# Side-chain preferences of an antibody Fv directed at PulF

A site that interleaves hydrophobic side chains with charges of both signs poses a difficult chemical problem: a binder must cover the nonpolar surface without stranding a charge or an exposed backbone group. The site studied here, on the type II secretory pathway component PulF, spread this mixture across helix, strand and loop.

Target sequence, possibly a single domain: MTMDAQADSKAAQPKEPEMSEERPEKTKRPQQVYTLVVEVGRHDGDGLPDNATGAALLCYASGVDEAEAVRETVAILKQADMAPLDVTGYGTLEDRLRDGPEVSDEEHELMERALAENSVVVAQVTPFTGDNA

Starting Fv: VH: DVQLQESGPSLVKPSQTLSLTCSVTGDSITRKAWSWIRKFPGNRLEYMGYVYPDGDAYYNPSLKSRISITRDTSKNQYYLDLNSVTTEDTATYYCANRLLDYWGQGTLVTVSA VL: DIVLTQSPATLSVTPGNSVSLSCRASQSVRSNLHWYQQKSHESPRLLIKFASTRESGIPSRFSGSGSGTDFTLSINSVETEDFGMYFCQQDYTSYLTFGGGTKLEIK

Residues were numbered sequentially along each chain, without an antibody numbering scheme. All structures and binding effects were computed rather than measured, and may be mistaken. Each variant was made from, and compared with, the best design so far, termed the baseline.

## 1. Heavy-chain R31L + light-chain R30N

This pair of edits was favored by the calculation. In CDR-H1, heavy-chain L31 gave up the arginine's salt bridge to target E66, kept the backbone hydrogen bond with target V87 and added nonpolar contact with that valine. In CDR-L1, light-chain N30 lost a salt bridge to target D50 but escaped the like charge of target R42, and hydrogen-bonded to the target backbone at D50 and A52. Neither edit could be credited alone, and both entered the baseline.

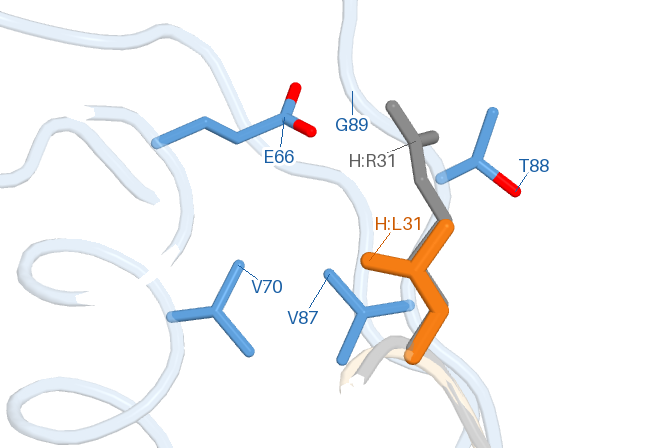
Heavy-chain R31L near target E66, V70 and V87, with the old side chain gray, the new one orange and target residues blue. Dashes in these pictures mark polar contacts in a single prediction; some don't hold up in repeat predictions, and the text doesn't count them.

## 2. Heavy-chain Y52W

The predicted effect of Y52W was strongly negative. The CDR-H2 tyrosine had rested against target K78, A83 and P84, whereas the tryptophan variant could not be placed with confidence. The larger indole may not have fitted between the target's helix and loop.

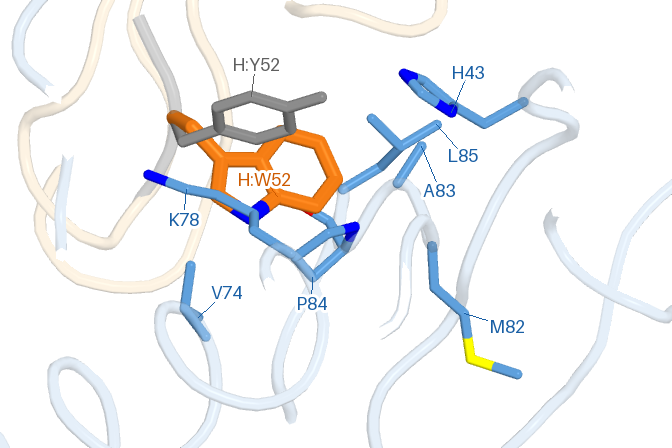
Heavy-chain Y52W laid onto the earlier pose, near target K78, A83 and P84.

## 3. Heavy-chain L99Y

L99Y was expected to help. Like the leucine, this CDR-H3 tyrosine lay against target L85, but it also hydrogen-bonded to target E39. Heavy-chain L31, Y50 and P53 gained contact with target V70, L85 and V87, respectively, while heavy-chain K32 lost its salt bridge to target D86 and heavy-chain D54 its packing against target K78. Broader nonpolar coverage plausibly outweighed the losses, and the edit was carried forward.

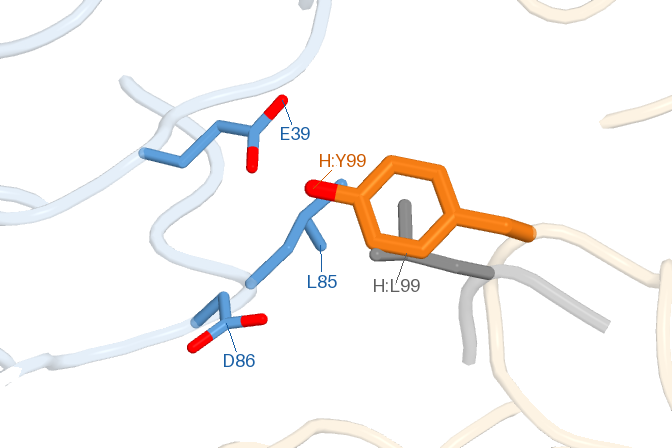
Heavy-chain L99Y beside target E39, L85 and D86.

## 4. Heavy-chain K32P

The calculation heavily disfavored K32P. The lysine had contacted target D86, and with proline no reliable pose emerged. Its neighbors, heavy-chain L31 and A33, paired through their backbones with the target strand at V87 and L85, an arrangement that proline's constrained ring could have distorted.

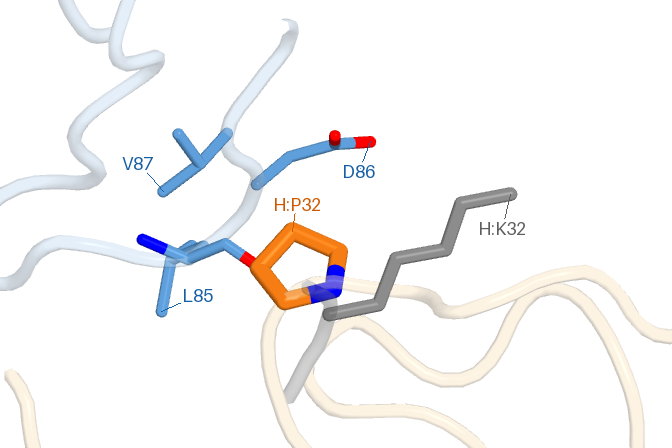
Heavy-chain K32P laid onto the earlier pose, beside target L85, D86 and V87.

## 5. Light-chain N30K

N30K was expected to hurt substantially. The asparagine had by then been hydrogen-bonding to the target backbone at N51 and A52; lysine merely lay against target D50, without a salt bridge. Light-chain N32 and Y92 also lost their bonds to this loop's backbone, and heavy-chain P53 left target V74. A polar network had apparently been surrendered without compensation.

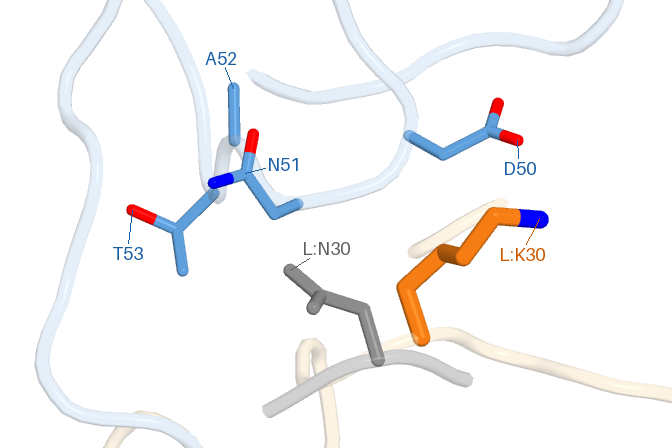
Light-chain N30K beside target D50, N51, A52 and T53.

## 6. Heavy-chain L31P + light-chain Y92R

Together, these edits had a negative predicted effect. Heavy-chain P31 preserved the interactions with target V87 but no longer reached target V70. In CDR-L3, light-chain R92 added a bond to the target backbone at A52, yet placed positive charge beside target R42. Light-chain N30 shifted its backbone bonding to target D50, and heavy-chain Y52 lost target A83. Reduced packing or repulsion could each have been responsible.

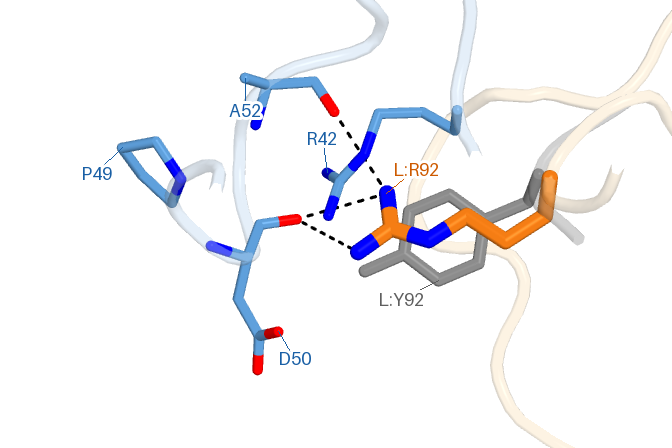
Light-chain Y92R near target R42, D50 and A52.

## 7. Heavy-chain K32M + light-chain F50Y

This variant was strongly disfavored by the calculation. Heavy-chain M32 still touched target D86, and light-chain Y50, in CDR-L2, still touched target T53, although heavy-chain Y50 and P53 lost contact with target L85 and V87, respectively. Removing a positive charge beside an aspartate may have been costly, but the contacts explained little of so large a penalty.

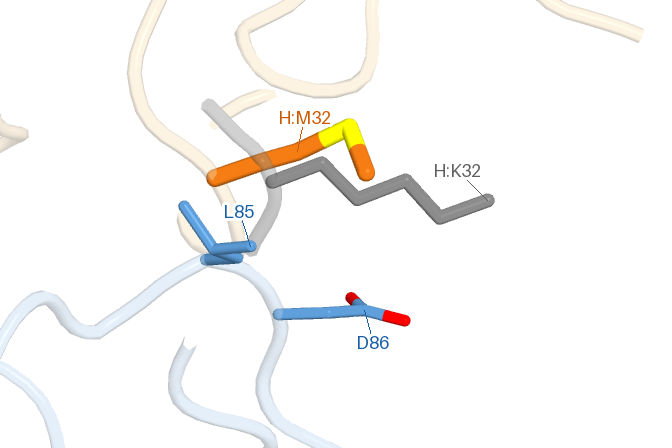
Heavy-chain K32M beside target L85 and D86.

## 8. Heavy-chain L31A + D54F

L31A + D54F was expected to hurt severely, and the modelled complex was too uncertain to interpret. Alanine shortened the side chain that had covered target V70 and V87. Phenylalanine replaced a CDR-H2 aspartate that had lain against target R71 and V74 and formed a salt bridge with target K78. This variant alone could not separate the two effects.

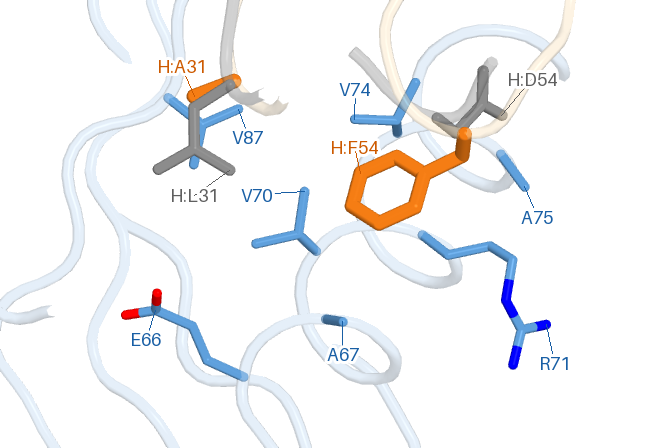
Heavy-chain L31A + D54F laid onto the earlier pose, near target V70, R71, V74 and V87.

## 9. Heavy-chain D54F

On its own, D54F also had a strongly negative predicted effect. Again no dependable pose was found, so this edit sufficed to account for the preceding result, leaving the cost of L31A unknown. Between target R71 and K78, a small acidic side chain probably suited the helix better than a bulky neutral ring.

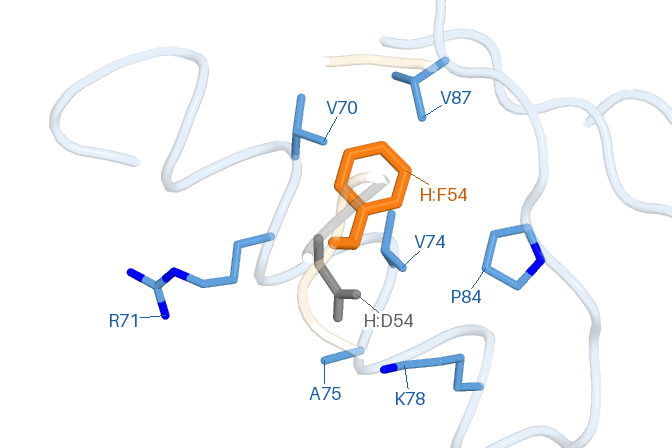
Heavy-chain D54F laid onto the earlier pose, facing target R71, V74 and K78.

## 10. Light-chain N30R + Y95L

The predicted effect of this combination was roughly neutral, and the baseline was retained. Light-chain R30 exchanged the asparagine's backbone bonds for a salt bridge with target D50, while heavy-chain Y52 lost target A83. Light-chain position 95 made no persistent target contact with either side chain. Positive charge at light-chain position 30 therefore seemed tolerable, perhaps because arginine formed the ion pair that lysine had not.

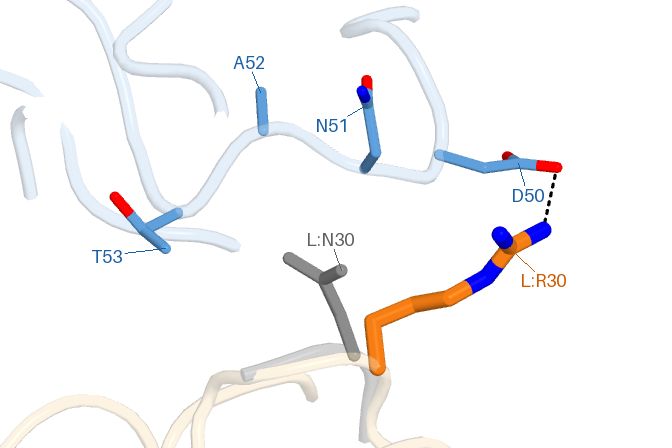
Light-chain N30R beside target D50, N51 and A52.

## 11. Heavy-chain D54S + Y99K

The calculation disfavored D54S + Y99K by a wide margin and left the pose unresolved. Serine removed the charge that paired with target K78, and lysine removed the ring that lay against target L85. Any attraction between that lysine and target E39 was apparently insufficient, though the penalty could not be divided between the edits.

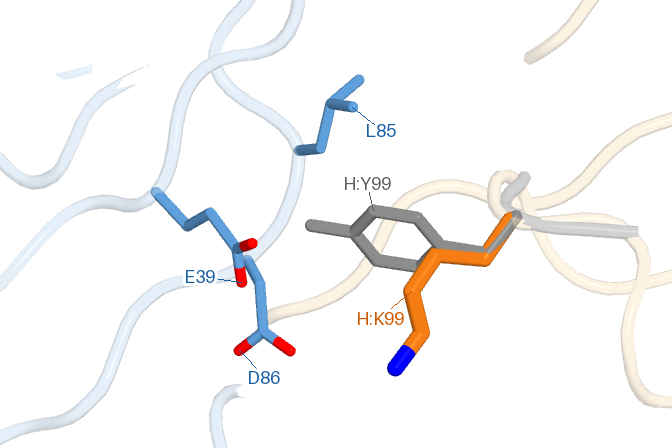
Heavy-chain Y99K laid onto the earlier pose, near target E39, L85 and D86.

## 12. Heavy-chain P53I

For P53I, the predicted effect was sharply negative. Proline had nestled among target V74, P84 and V87; isoleucine no longer met V87. Farther away, light-chain N30 lost its bond to target A52, and light-chain S94 its packing against target H43. Hydrophobicity alone seemed inadequate here, and proline's compact ring may also have shaped CDR-H2.

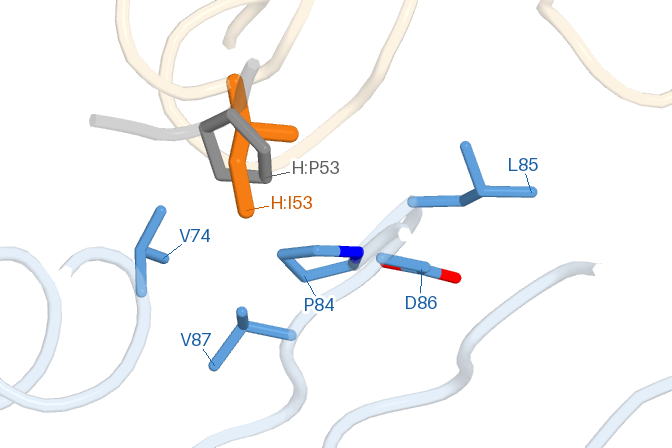
Heavy-chain P53I among target V74, P84 and V87.

## 13. Heavy-chain P53S + light-chain N32F

These edits were expected to hurt greatly, and no trustworthy binding geometry was obtained. Serine put a polar group where heavy-chain P53 had met a nonpolar patch. Phenylalanine could not supply the side-chain hydrogen bonding with which light-chain N32 presumably held the backbone of target T53. Either change might have been enough.

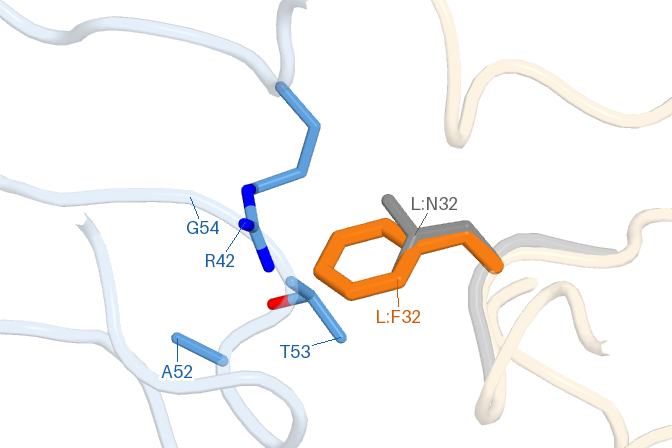
Light-chain N32F laid onto the earlier pose, near target R42, A52 and T53.

## 14. Light-chain F50S + Y92F

The calculation disfavored F50S + Y92F. Light-chain S50 lost the phenylalanine's contact with target T53. Light-chain F92 stayed against target R42 but, lacking the hydroxyl, no longer bonded to the backbone of target D50. Light-chain N30 gained a bond there, while light-chain S94 ceased to pack against target H43. Both edits thinned the interface, and their separate costs remained unknown.

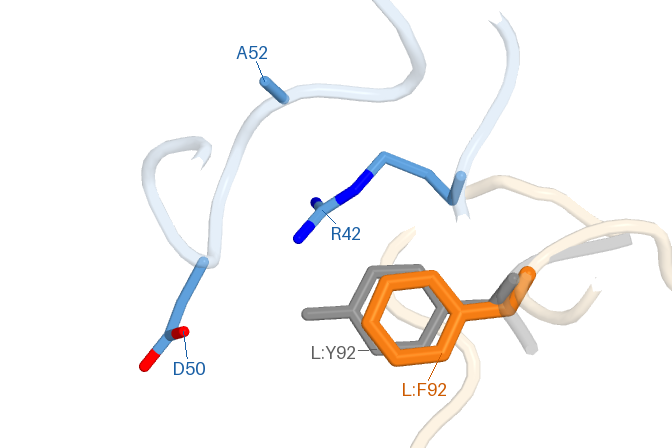
Light-chain Y92F near target R42, D50 and A52.

## 15. Heavy-chain R98Y + light-chain N32D

A large negative effect was predicted for this pair, whose placement on the target was uncertain. Heavy-chain R98, in CDR-H3, had lain against target L85, where a rigid ring might fit poorly. At light-chain position 32, aspartate kept the asparagine's size but lost its side-chain hydrogen-bond donor, a possible liability beside the backbone of target T53. Neither explanation was tested alone.

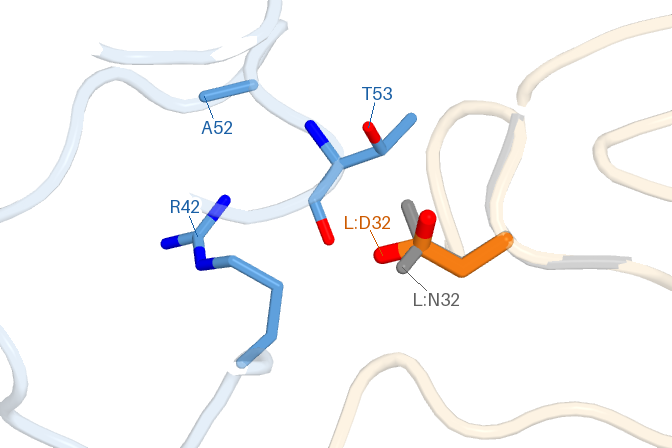
Light-chain N32D laid onto the earlier pose, near target R42, A52 and T53.

## 16. Heavy-chain Y99F

Y99F was expected neither to help nor to hurt appreciably. Phenylalanine lost the hydrogen bond to target E39 but lay against both that residue and target L85. The earlier gain from tyrosine therefore probably owed more to its ring than to its hydroxyl. Tyrosine remained in the baseline.

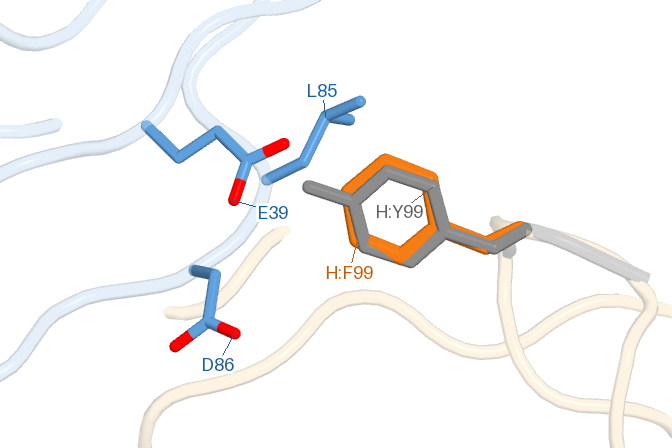
Heavy-chain Y99F beside target E39 and L85.

## 17. Heavy-chain Y50H + D101E

The predicted effect of Y50H + D101E was positive, and both edits were kept. In CDR-H2, histidine gave up the tyrosine's contact with target L85, while position 101 in CDR-H3 made no lasting target contact before or after. These contacts did not explain the gain, which may have arisen indirectly through loop conformation.

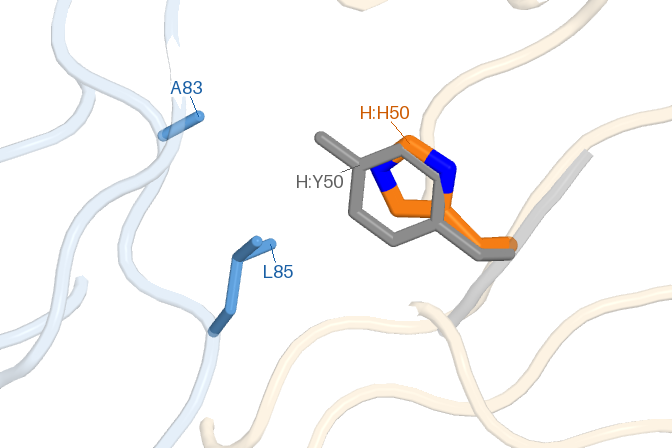
Heavy-chain Y50H near target A83 and L85.

## The resulting design

The best design combined heavy-chain R31L + Y50H + L99Y + D101E with light-chain R30N. The calculation strongly favored it over the starting Fv and modelled its interface with confidence.

Final Fv: VH: DVQLQESGPSLVKPSQTLSLTCSVTGDSITLKAWSWIRKFPGNRLEYMGHVYPDGDAYYNPSLKSRISITRDTSKNQYYLDLNSVTTEDTATYYCANRYLEYWGQGTLVTVSA VL: DIVLTQSPATLSVTPGNSVSLSCRASQSVNSNLHWYQQKSHESPRLLIKFASTRESGIPSRFSGSGSGTDFTLSINSVETEDFGMYFCQQDYTSYLTFGGGTKLEIK

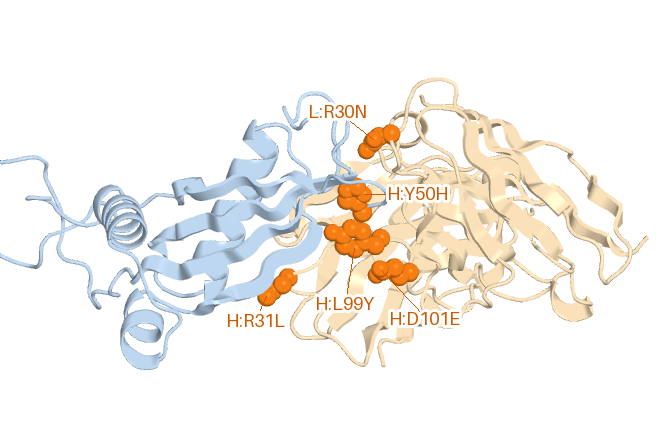
The final complex, with the target pale blue, the binder pale orange and side chains that differ from the start as orange spheres.

## What the target asks of a binder

Along the target's L85–V87 strand, the predictions favored backbone pairing through heavy-chain L31 and A33, supported by nonpolar cover: leucine against target V70 and V87, and an aromatic ring, tyrosine or phenylalanine, at heavy-chain position 99 against target L85. Heavy-chain K32 and R98 remained beside target D86 and L85. At the target helix, the preference was for compact heavy-chain P53 against V74, heavy-chain Y52 against K78 and the adjoining loop, and acidic heavy-chain D54 and D56 paired with K78.

The target's D50–T53 loop was served mainly by hydrogen bonds to its backbone from light-chain N30, N32 and Y92, with arginine an apparent alternative at position 30. Light-chain F50 covered target T53, while light-chain Y92 and S94 engaged target R42 and H43.

The clearest edits to avoid, each strongly disfavored alone, were heavy-chain K32P, Y52W, P53I and D54F and light-chain N30K. Added positive charge beside target R42 and replacement of light-chain N32 were also suspect, though tested only alongside other edits. Overall, the predictions favored closely fitting nonpolar side chains, preserved backbone hydrogen bonds and acidic partners for the target's basic helix.